# A nanobody against a carboxymuconolactone decarboxylase-like protein

The surface this nanobody covers is mostly helical, with small nonpolar side chains set among charged ones, and it extends onto a short loop and the C-terminal tail. It belongs to a carboxymuconolactone decarboxylase-like domain-containing protein from Alphaproteobacteria. All structures and binding effects described here are computed, and none has been measured.

Target sequence: MSKTASYSDDAYTRGKELSEALNPGMEDVLSARYDALVPGLSRTIVDVAYGQFYGRGGVDDKTRLLATVAALTAMGGQTRPQLKVNIASARKSGASREEVCEIIFQMALYGGMPSMINAMNAALEVFEAEEDAL

Starting nanobody: DVQLVESGGGVVQPGGSLRLSCVASGYLSDFLFVGWYRQAPGKEREKVAHILIPGYAFYADSAKGRFTISRDESKNTVYLQMNSLRPEDTAAYYCRAQDLDTSEDYWGQGTLVTVSS

Predicted starting complex, target first:
């Protein structure tokens, strides 16, 4: 049996550090909203999504977040809250508005024009929020 | 449904400090951003600072270096720490939040800040 004694503890610790850097307070919000319905949901997201997936270090946060925006766009661009959060996170991680828009635009090839437009509208809302345009 | 309640306003001398609080009735994570705006008598409402859900903060030029916006998810509260206050900071300060899903705007009732010598 391999010696991976720190495997799961390390993943949660890494996941917590990363999730608090990228989306402060997320575990507490998920716990308050969903843990009574699905015990362990909030911890699982921190441990698995952040600690075991995002925290692998194979790509930097900017690259991963742009890839996430691309995936959500190609899936239909219908999940506006998740799109906006990930676009804002990509922006905070240093992605330019041009980079975000180019990634979204190219997803028309894989998800169709309506999906791309949905995601472009979400991006516009994030950019307007950055400018505080009414 | 969504209610924003501001507090922390008051009368302060020039150079003083105040911390404003905006308590939301729901989760802060339901908003794309929460921001502070102000309106002096006879003037248009103007942005002071706002903070997006990932903690990404933006400031008006008049606020940079003096004011700090922050959020505390556990208390569903957004703060505006105002330092080095000047008479021109005198205004009613309003909290605004935009729903992450629907883009609907919510405004608080305001809290009065008076900076006088």
């Amino acid at each position: 049996m391999s010696k991976t004694a720190s495997y799961s503890d390390d993943a949660y610790t890494r996941g917590k550090e990363l999730s608090e850097a990228l989306n402060p307070g997320m575990e507490d919000v998920l716990s308050a909203r969903y843990d009574a319905l699905v015990p362990g949901l909030s911890r699982t997201i921190v441990d698995v999504a952040y600690g075991q997936f995002y925290g692998r270090g194979g790509v930097d946060d900017k690259t991963r977040l742009l890839a996430t925006v691309a995936a959500l766009t190609a899936m239909g661009g219908q999940t506006r809250p998740q799109l906006k959060v990930n676009i804002a996170s990509a922006r905070k991680s240093g992605a330019s508005r041009e980079e975000v828009c180019e990634i979204i635009f190219q997803m028309a090839l894989y998800g169709g024009m309506p999906s791309m437009i949905n995601a472009m509208n979400a991006a516009l809302e994030v950019f307007e929020a950055e400018e505080d345009a009414l | 449904d969504v209610q924003l309640v501001e507090s922390g306003g008051g009368v302060v001398q020039p150079g003083g400090s105040l911390r404003l609080s905006c308590v939301a009735s729901g989760y802060l994570s339901d908003f794309l951003f929460v921001g502070w705006y102000r309106q002096a008598p006879g003037k248009e409402r103007e942005k002071v600072a706002h903070i997006l859900i990932p903690g990404y903060a933006f400031y008006a030029d008049s606020a940079k270096g003096r004011f700090t916006i922050s959020r505390d998810e556990s208390k569903n509260t957004v703060y505006l720490q105002m330092n080095s206050l000047r008479p021109e900071d005198t205004a009613a300060y309003y909290c605004r939040a935009q729903d992450l899903d629907t883009s609907e705007d919510y405004w608080g009732q305001g809290t009065l800040v008076t900076v006088s010598s």

Residues are numbered sequentially along each chain, without an antibody numbering scheme. Each round makes a replacement in the running best and is judged against it.

## CDR2 beside target Glu130

Binder Phe58 rests against target Glu130. What happens when F58Y adds a hydroxyl to the ring? The prediction is essentially unchanged, and the starting design remains the running best. Tyr58 touches the same glutamate without forming a hydrogen bond, so the hydroxyl seems to add little. Elsewhere, small contacts come and go.

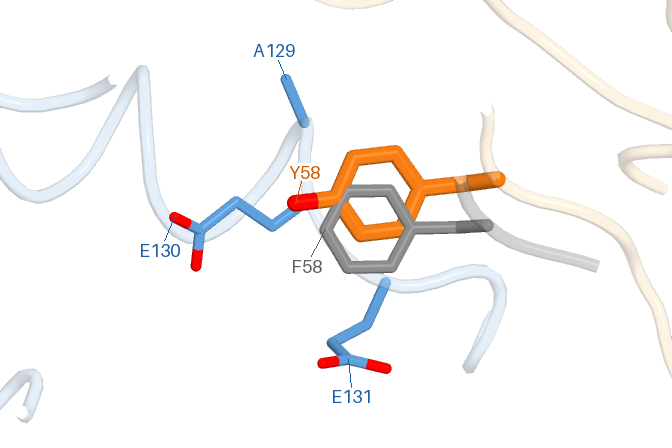
F58Y near target Ala129, Glu130 and Glu131, with the old side chain gray, the new one orange and target residues blue. Only one of the repeated predictions is pictured each time, with dashes for its possible hydrogen bonds; the text follows the consensus of the predictions, so the two can differ.

How does F58R fare, putting a positive charge where the phenylalanine meets Glu130? It comes out ahead in the prediction and becomes the running best. Arg58 still lies against Glu130, and binder Ile53 moves from target Val85 to Ala88 and Ser89. No salt bridge appears, and target Arg91 and Arg97 bring like charges close, so the contacts do not readily explain the gain.

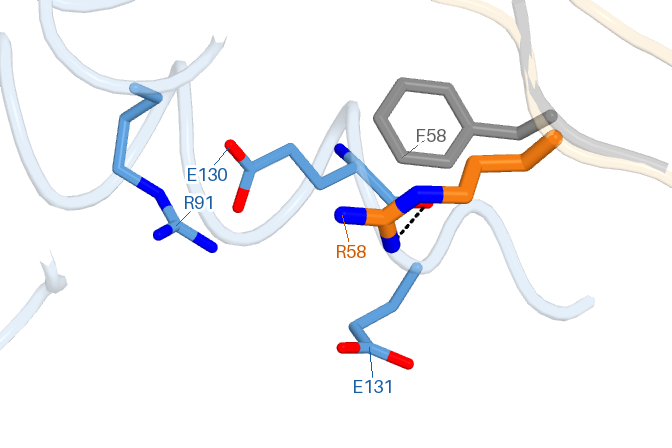
F58R beside target Arg91, Glu130 and Glu131.

Binder Arg58 now touches Glu130 with those two target arginines nearby. What does the short, neutral side chain of R58T do there? It scores above the arginine and is carried forward. Thr58 keeps the Glu130 contact without the like charges, which probably helps. Binder Lys47 also gains a hydrogen bond to the Glu130 backbone and a salt bridge with target Asp132, while binder Tyr37 loses its hydrogen bond to that aspartate. The position evidently needs no ring.

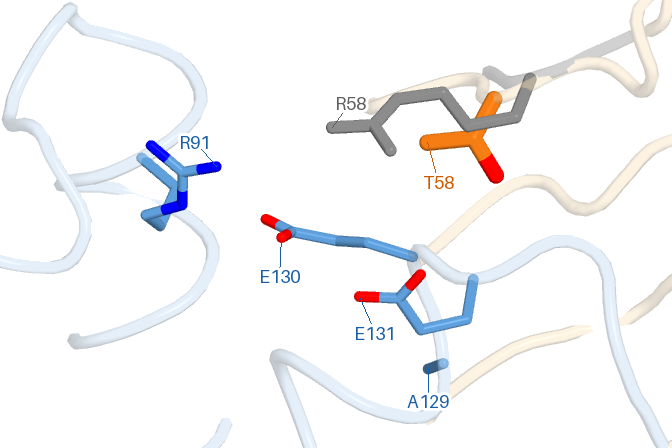
R58T with target Arg91, Ala129, Glu130 and Glu131.

## CDR1 beside the target's short loop

Binder Ser29 only grazes target Val29 and Arg33. What follows when S29F puts an aromatic ring in its place? Predicted affinity is higher, and Phe29 joins Thr58 in the running best. The ring lies against target Asn23, Gly25, Met26 and Val29. Glycine leaves the backbone accessible, and methionine and valine offer nonpolar surface, so the likely benefit is that phenylalanine covers a patch serine could hardly reach.

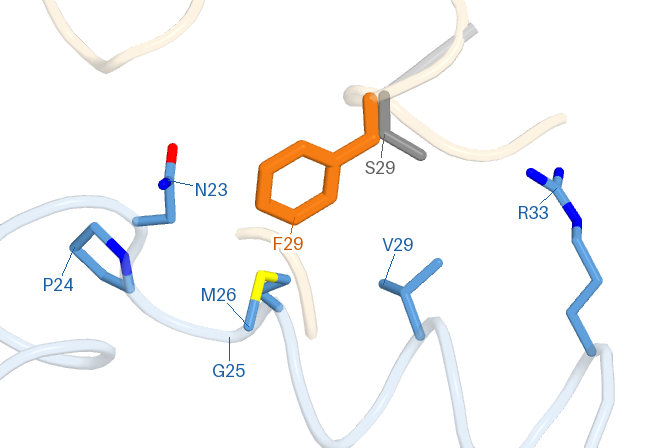
S29F beside target Asn23, Pro24, Gly25, Met26, Val29 and Arg33.

## CDR2 and its neighbors along the C-terminal helix

Binder Tyr56 leans on target Arg91, Lys92 and Glu130, and forms a hydrogen bond to the glutamate. How does the smaller ring of Y56H compare? It ranks far worse, and Tyr56 stays. The prediction cannot settle on a reliable arrangement of the complex, so there are no new contacts to interpret. Histidine may be too short and polar to span these three side chains.

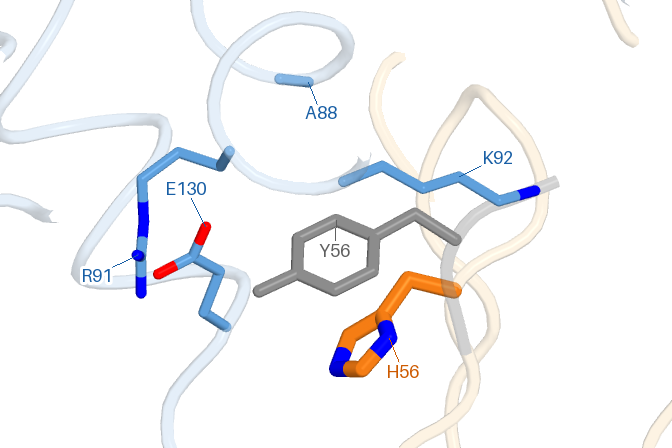
Y56H with target Ala88, Arg91, Lys92 and Glu130.

Binder Tyr59 has only a glancing contact with target Asp132. What is the effect of Y59L? The design falls far behind in the prediction and is set aside. Leu59 just brushes target Leu134, but the whole binder shifts: its Ile53 leaves target Val85, and its Lys47 loses a hydrogen bond to the backbone of target Glu131. Perhaps the tyrosine supports the shape of CDR2, which would let it matter with hardly any target contact.

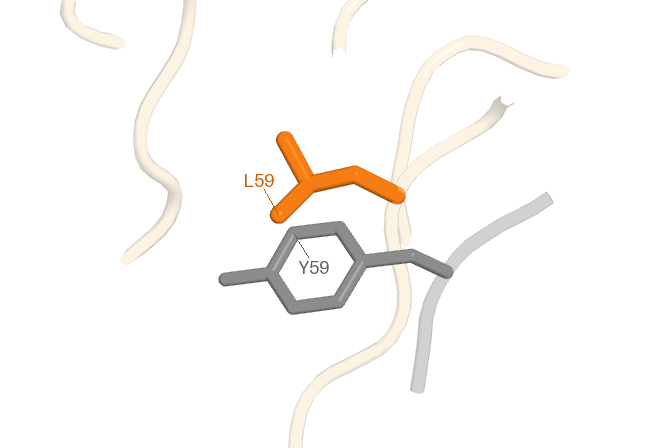
Y59L, with no target residue close enough to be drawn.

In CDR1, binder Phe33 sits against target Ala129. What does F33E, an acid in place of the ring, do here? It is computed to be strongly unfavorable and is not kept. Glu33 still reaches Ala129, but an alanine methyl group offers nothing to a carboxylate. The probable cost is that of taking a charge out of water without giving it a partner.

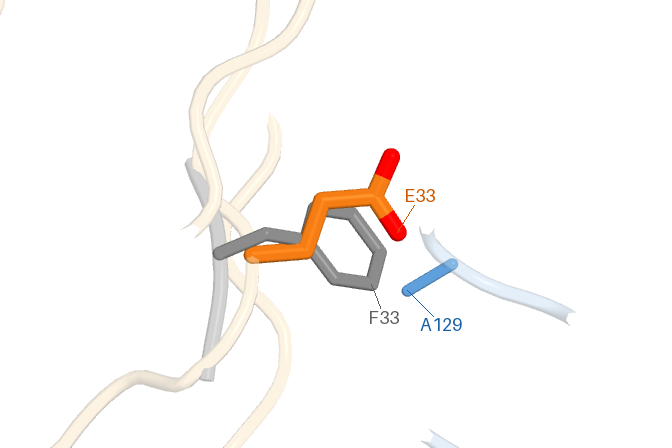
F33E next to target Ala129.

Y56W offers a double ring where binder Tyr56 meets Arg91 and Lys92 and donates its hydrogen bond to Glu130. Which ring does the prediction prefer? Tryptophan scores far below tyrosine, which is retained. Trp56 touches all three target residues, but the hydrogen bond is gone, and binder Leu52 loses contact with target Ala129. The missing hydroxyl and the extra bulk may both contribute.

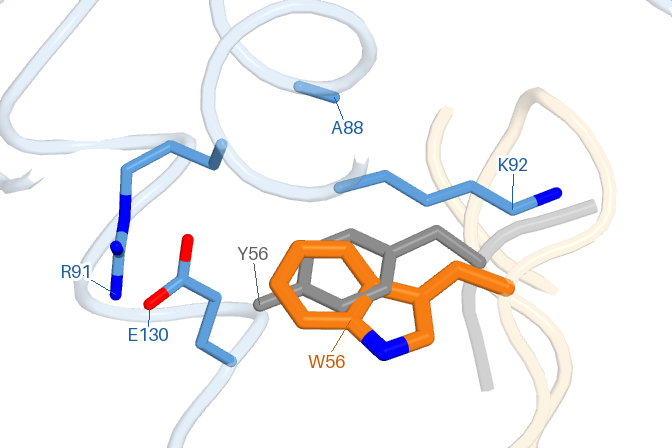
Y56W among target Ala88, Arg91, Lys92 and Glu130.

Binder His50 contacts target Ala129 and forms a hydrogen bond to its backbone. How does H50Y change things? Predicted affinity is lower, so His50 remains. Tyr50 keeps the contact but not the hydrogen bond, and binder Ile53 slips off target Val85. A backbone partner has little freedom to adjust, and the longer tyrosine probably puts its polar group in the wrong place.

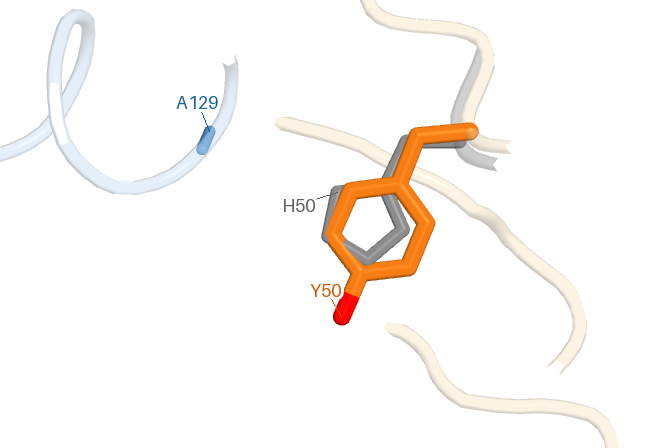
H50Y beside target Ala129.

## The CDR1 and CDR2 side chains on the helical face

Binder Tyr27 lies across target Val29 and Arg33. What comes of Y27D, which trades the ring for a negative charge? It ranks worse and is dropped. Asp27 forms a salt bridge with Arg33 and still touches Val29. However, that arginine already pairs with binder Asp30, and a second salt bridge in an exposed place may be worth less than the broad surface of a ring.

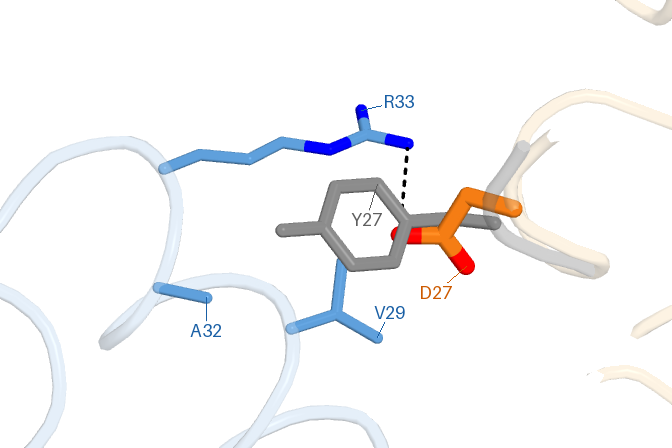
Y27D near target Val29, Ala32 and Arg33.

What if Y56P puts proline in place of the tyrosine that spans target Arg91, Lys92 and Glu130? The design comes out far behind in the prediction, leaving the running best as it is. Pro56 makes no lasting contact with the target, the binder shifts, and its Leu32 and Ile53 lose target Lys84 and Val85, respectively. Proline lacks the reach of tyrosine, and its constrained backbone may also distort CDR2.

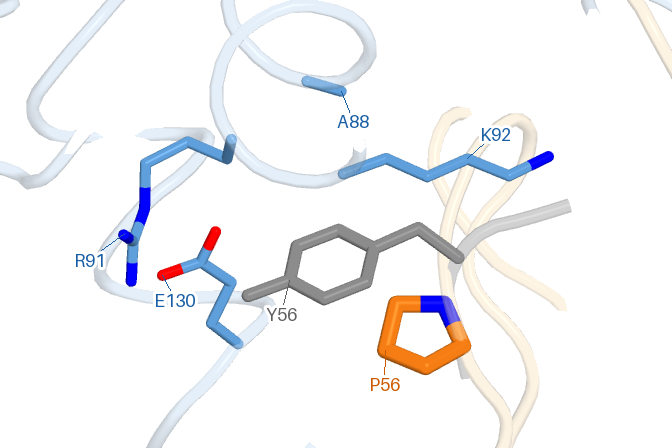
Y56P with target Ala88, Arg91, Lys92 and Glu130.

Binder Leu32 nestles among target Lys84, Glu125 and Ala129. How does the larger side chain of L32F fare? Predicted affinity is much lower, and leucine is kept. Phe32 touches Lys84, Ala88, Val126 and Ala129, but binder Tyr27 loses target Val29 and binder Phe29 loses target Gly25. The ring plausibly nudges CDR1 out of place, so a wider reach at one position is paid for at others.

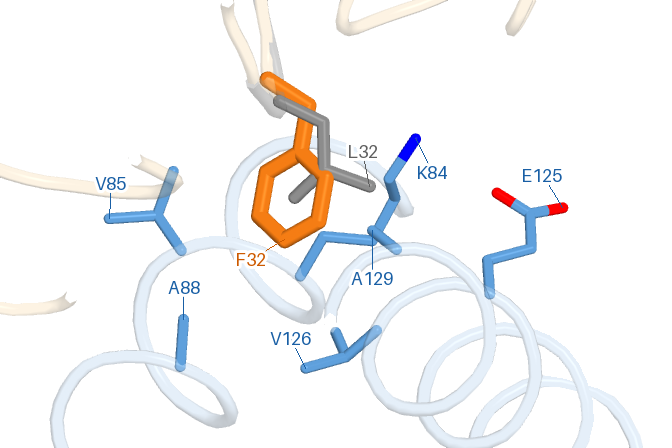
L32F among target Lys84, Val85, Ala88, Glu125, Val126 and Ala129.

With Y56I, a branched nonpolar side chain faces the target residues that tyrosine touches: Arg91, Lys92 and Glu130. Where does it rank? It scores below the running best and is not adopted. Ile56 holds only Lys92. Binder Asp101 gains a backbone hydrogen bond to target Arg80, while binder Leu32 loses target Lys84. Isoleucine can meet the carbon chain of a lysine, but seems too short to do the rest of tyrosine's work.

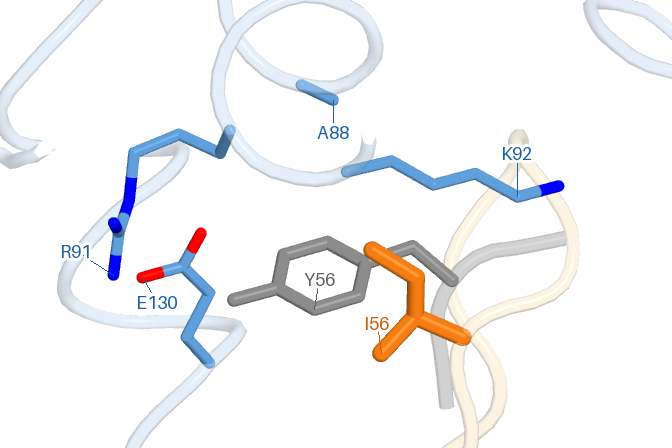
Y56I beside target Ala88, Arg91, Lys92 and Glu130.

And how does the polar amide of Y56N compare with tyrosine's packing against those three residues and its hydrogen bond to Glu130? It is computed to be very unfavorable, so Tyr56 stays. Asn56 scarcely reaches Lys92. An amide can donate a hydrogen bond, but this one apparently ends too far from the glutamate and offers little nonpolar surface in return.

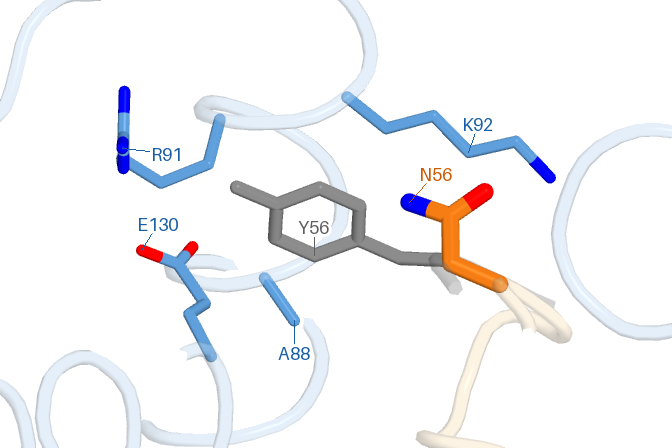
Y56N near target Ala88, Arg91, Lys92 and Glu130.

Y56L places leucine at the same junction of Arg91, Lys92 and Glu130. What does the prediction make of it? Leucine ranks worse than tyrosine and is not carried forward. It touches Lys92 and Glu130 but loses Arg91 and the hydrogen bond, although binder Thr58 gains one to the Glu130 backbone. Leucine and isoleucine cost less than the other replacements here, suggesting that moderate nonpolar bulk does part of the job, while only tyrosine combines a suitable size with a well-placed hydroxyl.

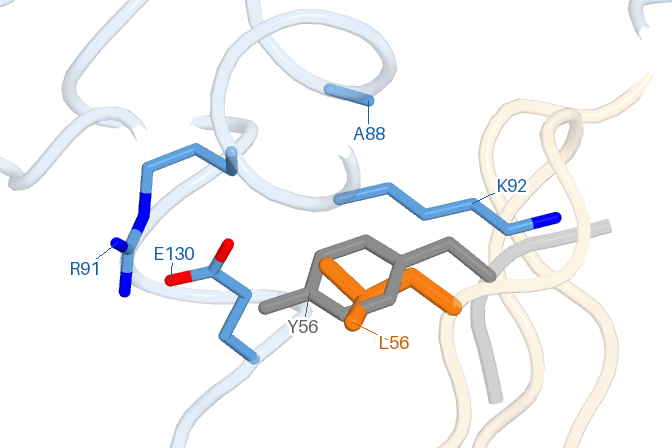
Y56L with target Ala88, Arg91, Lys92 and Glu130.

Binder Leu32 touches a positive Lys84, a negative Glu125 and a nonpolar Ala129 on the target. What happens when L32E brings in a charge? The design scores far below the running best and is discarded. Glu32 forms a salt bridge with Lys84, but sits close to the like charge of Glu125 and gives up Ala129. Repulsion and lost packing probably outweigh the new pair. Together with the phenylalanine result, this suggests that the site selects for both size and nonpolar character.

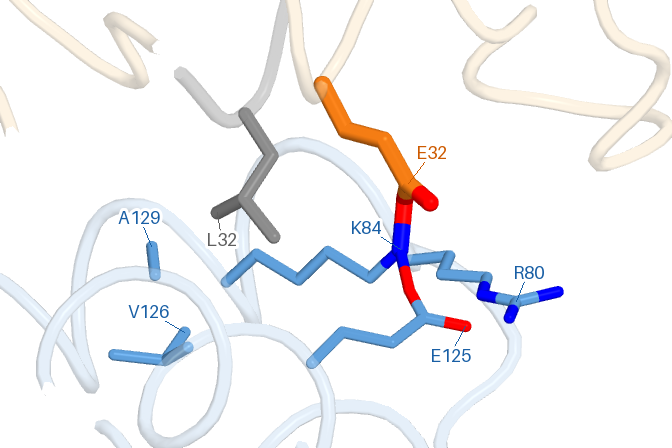
L32E near target Arg80, Lys84, Glu125, Val126 and Ala129.

## CDR3 beside target Lys84 and Glu125

Binder Ser103 forms hydrogen bonds to both Lys84 and Glu125. What does S103T do, keeping the hydroxyl and adding a methyl group? Predicted affinity is much lower, and serine remains. Thr103 has no persistent target contact, and binder Lys47, Ile53 and Pro54 each lose an interaction too. The branch may prevent the hydroxyl from taking the orientation that serves both partners.

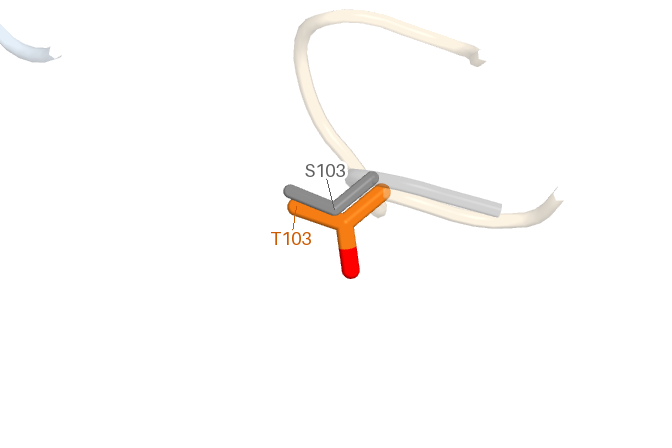
S103T, with the old binder laid onto the new pose and no target residue close enough to be drawn.

## The whole interface

The best design overall carries S29F and F58T, the latter reached by way of arginine. It ranks far better than the start, and its interface is predicted with confidence.

Final nanobody: DVQLVESGGGVVQPGGSLRLSCVASGYLFDFLFVGWYRQAPGKEREKVAHILIPGYATYADSAKGRFTISRDESKNTVYLQMNSLRPEDTAAYYCRAQDLDTSEDYWGQGTLVTVSS

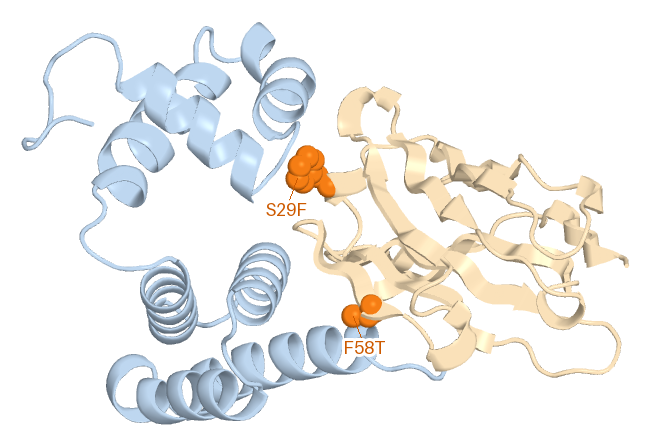
The final complex, with the target pale blue, the binder pale orange and the side chains that differ from the start as orange spheres.

What, then, does this target want from a binder? In CDR1, the predictions favor an aromatic ring at position 29 over target Asn23, Gly25, Met26 and Val29, and tyrosine at 27 against target Val29 and Arg33. They favor leucine at 32 and phenylalanine at 33, both against target Ala129.

In and around CDR2, they favor histidine at 50 for its hydrogen bond to the Ala129 backbone, tyrosine at 56 across target Arg91, Lys92 and Glu130, small neutral threonine at 58, and tyrosine at 59, possibly as structural support. In CDR3, they favor serine at 103, linking target Lys84 and Glu125. Binder Asp30, Lys47, Ile53, Pro54 and Leu100 also carry the modelled interface, but no round tests them.

The predictions argue against acids at binder positions 27, 32 and 33, even where a salt bridge forms, and against extra bulk at 32, 50 and 103. They also disfavor leucine at 59 and every tested alternative to tyrosine at 56. Charged as this surface is, they mostly favor neutral side chains that fit it closely and place their hydrogen bonds precisely.